# Side-chain changes in a minibinder against NapF

The target is the ferredoxin-type protein NapF from Gammaproteobacteria: MSSSVTLSRRRLFKRDSQPLITLPWVSLEVDFIASCTRCEACVTACETNIIRHGDGGFPTIDFSQGECTFCQQCADACPEPIFDTTQTEPWPQQKVAVSQACLAHQGVYCRSCGELCEQEAISFKPGISSVPDINIADCTGCGACIAPCPTQAIAVIQTSEEDHV

The starting design is a 70-residue minibinder: SAERKFRRFQRMNRRMMHIMFRQFRMMKKQLAERGYSEEEIERMVRKVAKVQMKRMKEYYKEMKARILSQ

Computed backbone of the complex, before any changes:
Amino acid sequence: MSSSVTLSRRRLFKRDSQPLITLPWVSLEVDFIASCTRCEACVTACETNIIRHGDGGFPTIDFSQGECTFCQQCADACPEPIFDTTQTEPWPQQKVAVSQACLAHQGVYCRSCGELCEQEAISFKPGISSVPDINIADCTGCGACIAPCPTQAIAVIQTSEEDHV
Amino acid sequence: SAERKFRRFQRMNRRMMHIMFRQFRMMKKQLAERGYSEEEIERMVRKVAKVQMKRMKEYYKEMKARILSQ
Repeated sequence: MSSSVTLSRRRLFKRDSQPLITLPWVSLEVDFIASCTRCEACVTACETNIIRHGDGGFPTIDFSQGECTFCQQCADACPEPIFDTTQTEPWPQQKVAVSQACLAHQGVYCRSCGELCEQEAISFKPGISSVPDINIADCTGCGACIAPCPTQAIAVIQTSEEDHV
Repeated sequence: SAERKFRRFQRMNRRMMHIMFRQFRMMKKQLAERGYSEEEIERMVRKVAKVQMKRMKEYYKEMKARILSQ
């Protein structure tokens, strides 16, 4: 029995796919794409309306609409064994990073992201020209800093090592 | 309005959750100082997290129903 689906088709499909911004508490032991049935229960359950249909109909988060409030409704609504709310980090590998579009990187005073971060994961050195410095270990991935950014300079990143994934 | 009260509640829930996440990190550090392995620490802290996450979920659902029933 051939287990190889046409490899070139799989490679082309993967090459065209964009990484999804994942939901909180997706189990690290679960392949989300393989397990999700695209049933939309999590989209309906999200009360800040940040979960939407992504590529292939899989749910993804759009933090331009708001932030995660950690209500657990998406995990509770999912009928599949995808979520593990006993994980003490809701996004252990999904954090945020600041790009060069940031006003502070352009010499314009701005500290909005730091003022909105309840983890105090975003810091600024003293002075008017300081750029935001994100402590990845303290970031929960909640997205509260993203929508208020005037130049949309803050984006989700994956922080896992690039050695195998 | 009920919508305004609910939004305020959502922000409060996010703050409470962040406090709890910080407490989990502190607990892990304290257990590491006592010589527990990473596997033991994860198991122990997950037991605490299981109880707390269930309580937070139940509280959230109850408060949402009360606020939005106005």

Two binder helices lie against a site made mostly of loops. The target offers aromatic surface at W25 and F70, a polar stretch from T85 to T88, and acidic residues including E47, E67, D84 and E118. All structures, and all gains, losses and ties described here, are computed rather than measured.

Each variant is built on and compared with the current lead, the best design so far. Changed residues belong to the binder, and their contact partners to the target.

## H18A/F24Y/A49R

Binder H18 touches target F70, Q119, T140 and C142, hydrogen-bonding to T140. F24 rests against T88, and A49 grazes T86 and T88. What follows from changing all three?

Predicted affinity is lower. The variant has no reliably placed complex, so the loss cannot be traced to any one change. The starting design remains the lead.

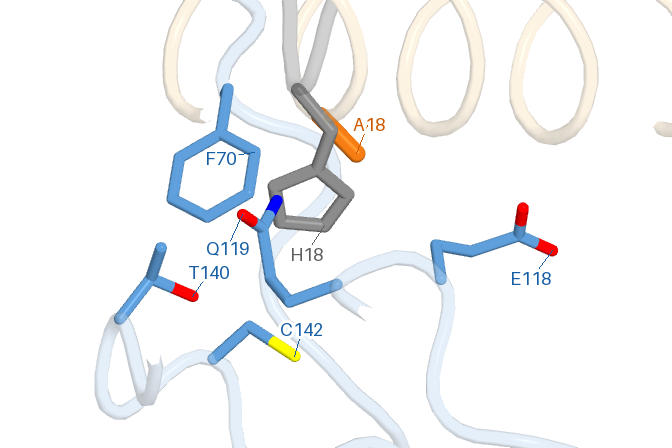
H18A near target F70, E118, Q119, T140 and C142, with the old side chain gray, the new one orange and target residues blue. These views use one predicted model apiece and draw its polar contacts as dashes; the text follows the consensus of the predictions, so the two can differ.

## A49W/Q52E

On the second helix, A49 only brushes target T86 and T88, while Q52 has no lasting partner. How do tryptophan and glutamate fare here?

The predicted effect is strongly positive, and this variant becomes the lead. W49 lies along T86, Q87 and T88 and hydrogen-bonds to the backbone of T85 and Q87, whereas E52 stays uninvolved. The large ring plausibly fills space that alanine leaves empty, though neither change is tested alone.

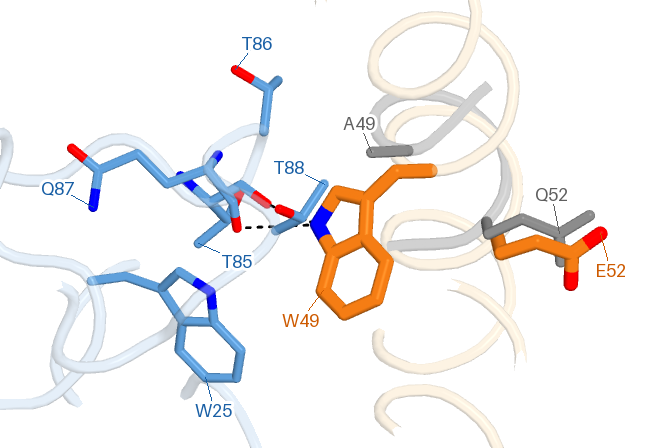
A49W/Q52E, shown with target W25 and T85 through T88.

## F6W/Y60L

Binder F6 leans on target E47. From the other helix, Y60 hydrogen-bonds to E47 and also touches C71 and Q73. What does a larger ring at 6 with leucine at 60 do?

The calculation disfavors the pair. W6 still meets E47, but L60 loses steady contact with the target. Leucine's shorter reach and lack of a polar tip are a likely cause, although W6 may contribute.

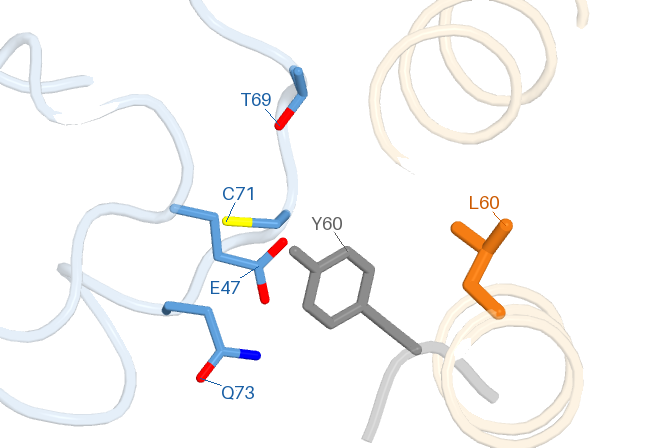
Y60L beside target E47, T69, C71 and Q73.

## K64M

Late in the second helix, K64 forms a salt bridge with target E47. Can methionine stand in for it?

Predicted affinity falls. M64 hardly reaches E47. Since methionine is similarly long and flexible but neutral, the lysine's charge appears to be what matters.

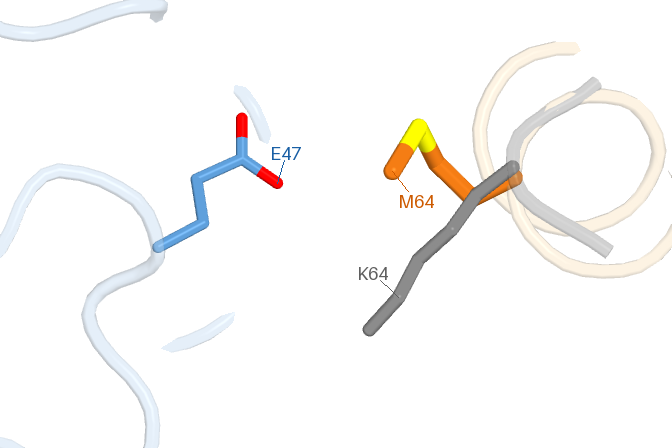
K64M and target E47.

## M53K

Binder M53 sits against target W25 and Q72, with a backbone hydrogen bond to Q72. What happens when this position carries a charge?

The predicted effect is negative, even though K53 keeps both neighbours and hydrogen-bonds to Q72 and T85. Those bonds may not repay the cost of drawing a charged group out of water. Binder K61 also loses its salt bridge to target D76.

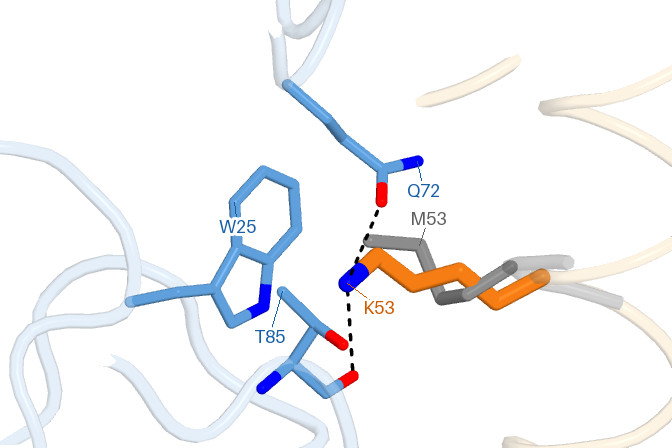
M53K among target W25, Q72 and T85.

## R46Y/Y60N

Binder R46 pairs with target D84 and hydrogen-bonds to T86, while Y60 bonds to E47. Can other polar side chains fill these roles?

Predicted affinity is much lower, and the binder's placement becomes uncertain. Tyrosine cannot form a salt bridge and asparagine is short, so the pair may loosen both ends of the second helix's contact surface.

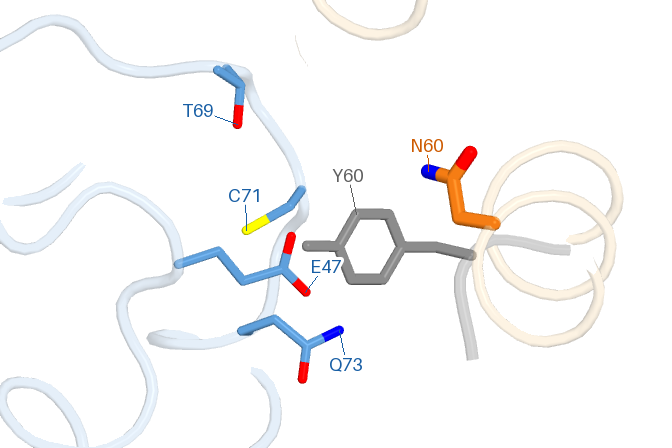
Y60N with target E47, T69, C71 and Q73.

## M17Y

In the first helix, M17 nestles against target W25 and F70. How does an aromatic ring compare?

The predicted effect is neutral, and the lead keeps methionine. Y17 retains both contacts and adds a hydrogen bond to Q72. A new bond need not bring a net gain, perhaps because its partners give up bonds to water.

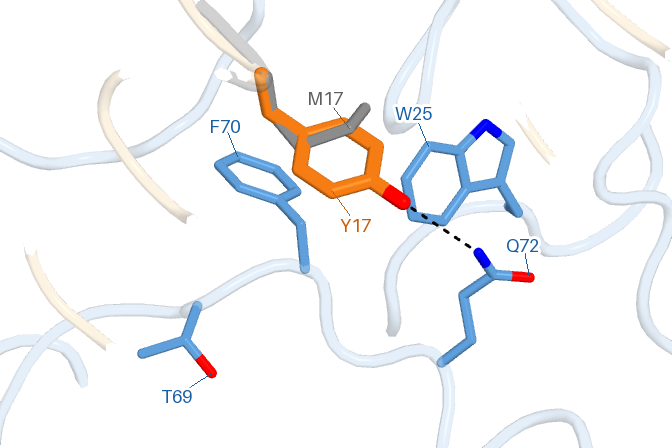
M17Y near target W25, T69, F70 and Q72.

## K28H/Y60K

Binder K28 touches and hydrogen-bonds to target T88, and Y60 contacts E47, C71 and Q73. What comes of histidine at 28 and a positive charge at 60?

The calculation strongly disfavors this variant and yields no trustworthy binding geometry. Lysine might seem a natural partner for E47, but its effect cannot be separated from that of shortening residue 28.

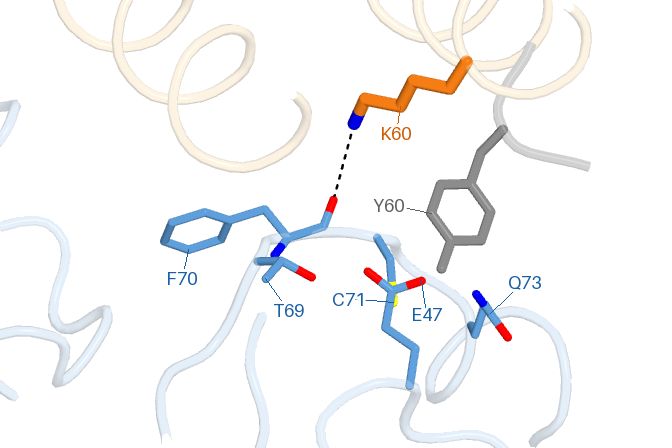
Y60K alongside target E47, T69, F70, C71 and Q73.

## N13H/H18A

Binder N13 hydrogen-bonds to the backbone of target T69. In the current lead, H18 touches F70, E118 and C142 and bonds to Q119 through both side chain and backbone. What if 13 gains a histidine and 18 loses one?

Predicted affinity is higher, and both changes are carried forward. H13 bonds to the backbone of T69 and F70, while A18 keeps the E118 contact and the backbone bond to Q119. A better grip on the target backbone may explain the gain. H18A also appears in the first variant, so its accompanying changes seem to matter.

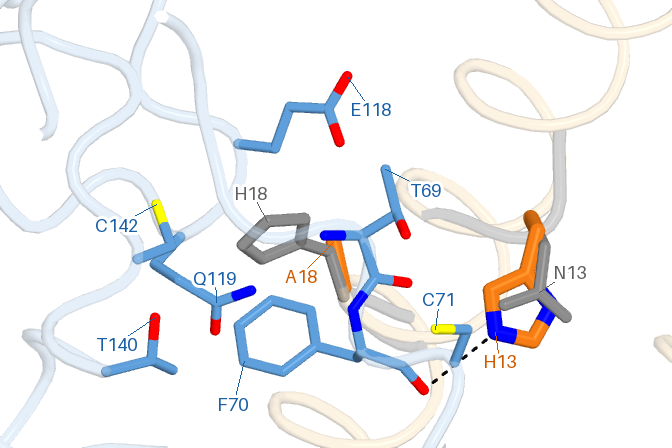
N13H/H18A with target T69, F70, C71, E118, Q119, T140 and C142.

## A18I/F21V

Binder A18 lies by target E118 and Q119, and F21 spans W25, F70, P90 and T140. How does moving bulk from 21 to 18 work out?

The predicted effect is negative. I18 reaches F70, but V21 makes only glancing contacts, and binder R25 shifts away from target D138 toward E89 and the like-charged K95. Isoleucine probably cannot make up for the missing ring.

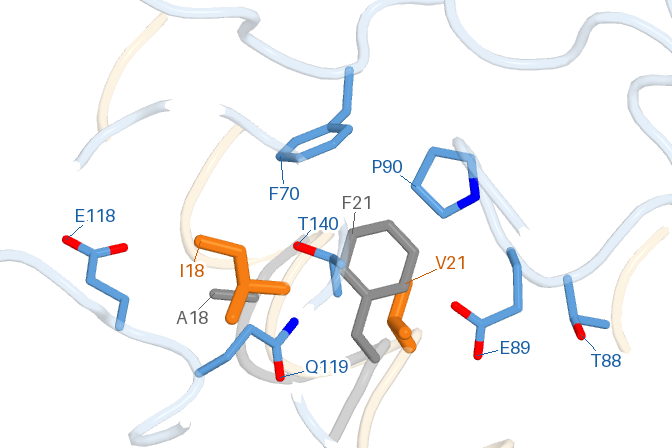
A18I/F21V, shown with target F70, T88, E89, P90, E118, Q119 and T140.

## K29R

On the first helix, K29 has no persistent target contact. Does arginine make a difference?

Predicted affinity is essentially unchanged, so lysine stays. R29 does form a salt bridge with target D138, but the contacts do not explain why this brings no benefit.

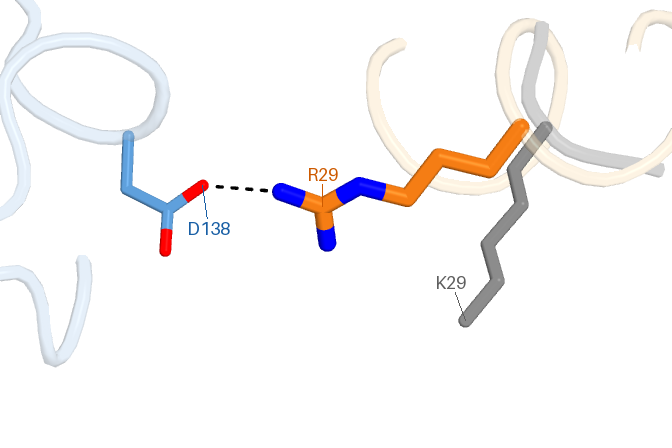
K29R and target D138.

## R34E/K57F/Y60R

Binder R34 has no steady partner. K57 touches target Q72 and pairs with D76, while Y60 contacts E47, C71 and Q73. What results from rearranging these charges and rings?

The calculation favors the combination, which becomes the lead. F57 covers C71 and Q72, R60 forms a salt bridge with E47 while touching C71, and E34 remains unengaged. The new packing and charge pair may outweigh the lost D76 bridge, but the credit belongs to the set.

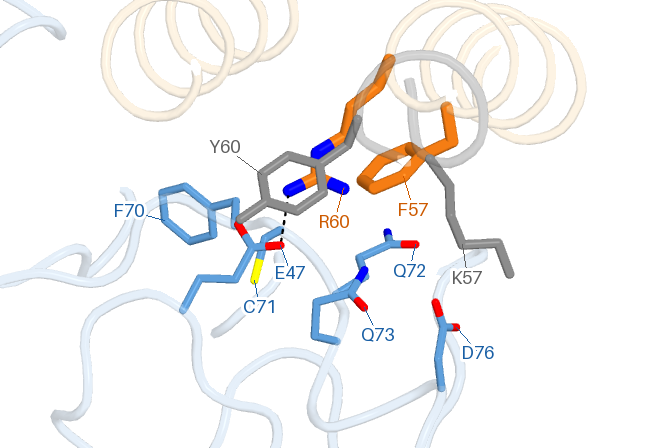
K57F/Y60R beside target E47, F70, C71, Q72, Q73 and D76.

## R60K

Binder R60 now pairs with target E47 and rests against C71. Is lysine equivalent?

Predicted affinity is lower. K60 keeps both interactions, although binder H13 loses its hold on target T69. Charge alone seems insufficient, and arginine's broader, flatter tip may suit this spot better.

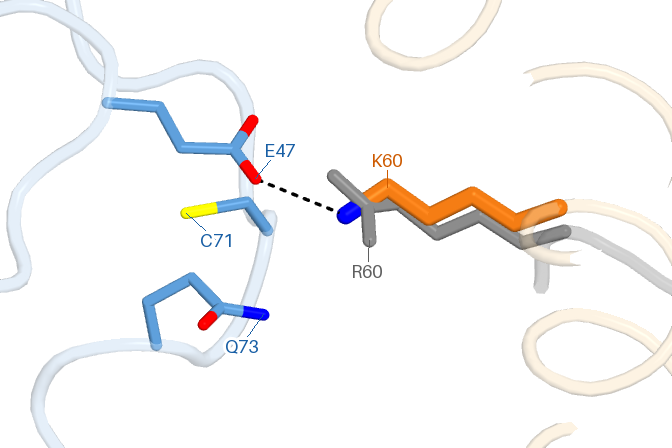
R60K near target E47, C71 and Q73.

## M17L/R60S

Binder M17 contacts target W25 and F70, and R60 engages E47 and C71. How do two shorter side chains fare?

The predicted effect is strongly negative. L17 keeps F70 but loses W25, and S60 has no stable partner. Both seem to lack the necessary reach, though their shares of the loss are unknown.

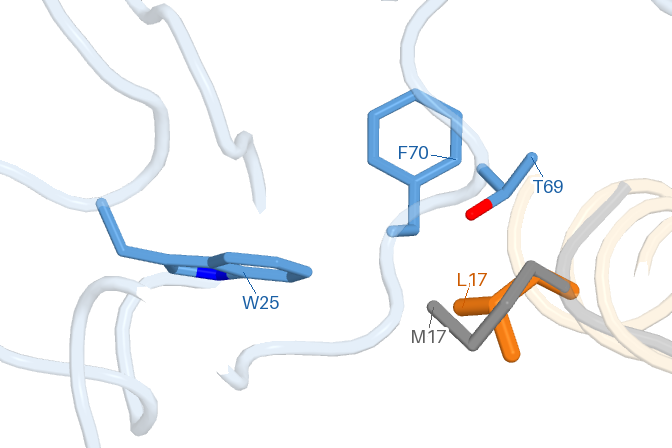
M17L with target W25, T69 and F70.

## K29R

Binder K29 still lacks a steady partner, but the current lead now carries R34E/K57F/Y60R. What does arginine do in this setting?

This time the calculation favors it, and R29 joins the lead. It again forms a salt bridge with target D138, so that contact does not explain the differing outcomes. The nearby R34E may alter the local charge balance, but this is conjecture.

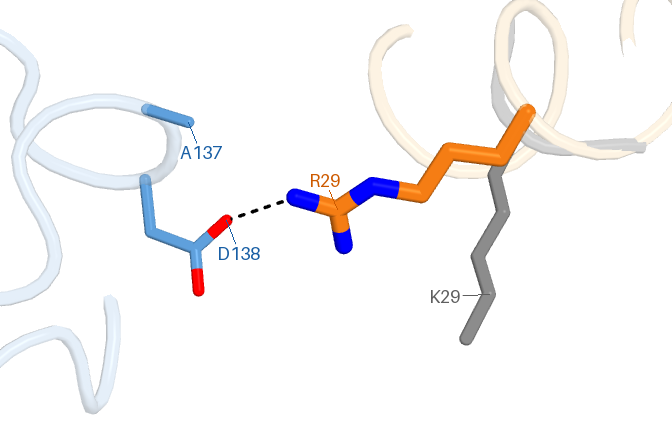
K29R beside target A137 and D138.

## R14L

Binder R14 touches target T69 and forms salt bridges with E67 and E118. Can a hydrophobic residue serve here?

Predicted affinity drops. L14 lies against T69 and F70 but leaves both glutamates, and binder F21 loses contact with target W25. The added nonpolar contact apparently cannot replace a positive charge between acidic groups.

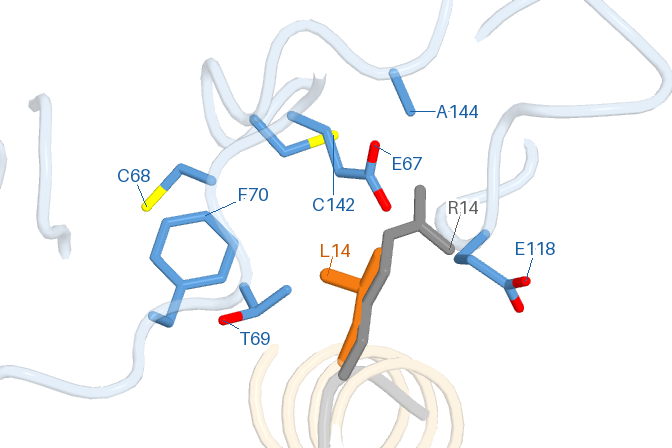
R14L among target E67, C68, T69, F70, E118, C142 and A144.

## R25Q/R46Y

Binder R25 pairs with target D138 and hydrogen-bonds to its backbone and to Q119. R46 engages D84 and T86. What happens with neutral residues at both positions?

The pair is disfavored by the calculation. Q25 bonds only to the backbone of A137, and Y46 keeps T86 but loses D84. The missing salt bridges are the likely cost.

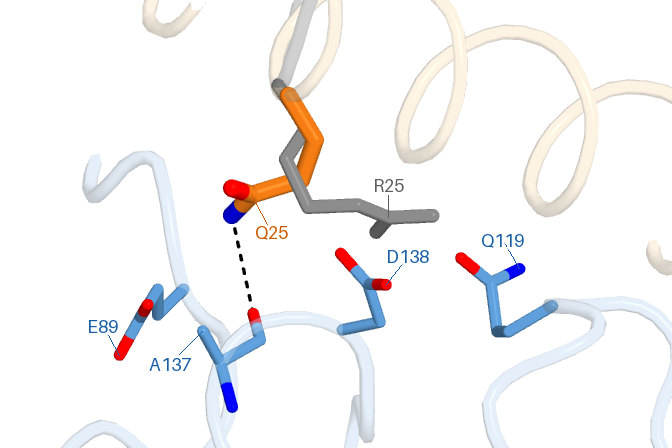
R25Q near target E89, Q119, A137 and D138.

## M17Y/R46K

Binder M17 touches target W25 and F70, while R46 holds D84 and T86. How does tyrosine at 17 combine with lysine at 46?

The predicted effect is negative. Y17 bonds to Q72 and the F70 backbone but loses W25, and K46 merely skims T86 and T88. Binder H13 also loses its bonds to the target backbone. Because M17Y alone is neutral in an earlier lead, suspicion falls on R46K, though Y17 sits differently here.

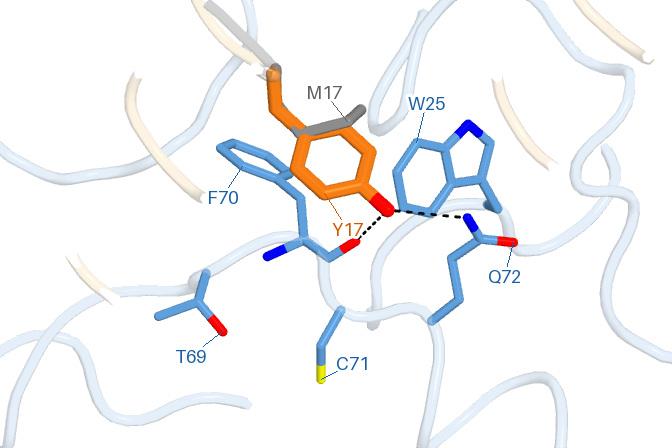
M17Y with target W25, T69, F70, C71 and Q72.

## The final design

The best design overall carries N13H/H18A/K29R/R34E/A49W/Q52E/K57F/Y60R. Its predicted affinity is far higher than the starting design's, and its interface is modelled with confidence.

Its sequence is: SAERKFRRFQRMHRRMMAIMFRQFRMMKRQLAEEGYSEEEIERMVRKVWKVEMKRMFEYRKEMKARILSQ

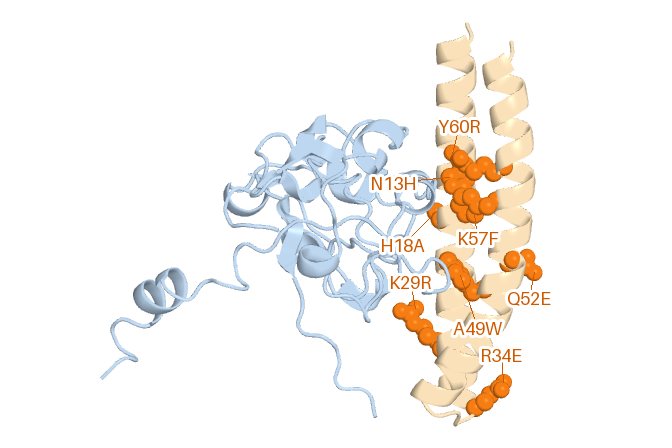
The final complex, with the target pale blue, the binder pale orange and side chains that differ from the start as orange spheres.

## What NapF wants from a binder

The predictions favor a nonpolar centre, with binder M17, F21 and M53 against target W25, and M17 and F21 also covering F70. Tyrosine can be tolerated at 17. Along the neighbouring loops, the favored combinations put a large ring, W49, against target T85 through T88, and F57 against C71 and Q72. They also pair H13, bonding to the T69 and F70 backbone, with a small residue at 18.

Around this centre, the calculations favor long, positive side chains facing the target's acids: binder R14 at E67 and E118, R25 at D138, R46 at D84, and R60 and K64 at E47. R29 can also engage D138, with a predicted benefit that depends on the surrounding sequence.

The clearest things to avoid, each disfavored as a single change, are leucine at 14, methionine at 64, and lysine at 53 or in place of R60. Variants that shrink 21, shorten 60 or replace R46 also fare worse in the calculation, though always alongside other changes. An extra hydrogen bond or salt bridge does not by itself ensure higher predicted affinity.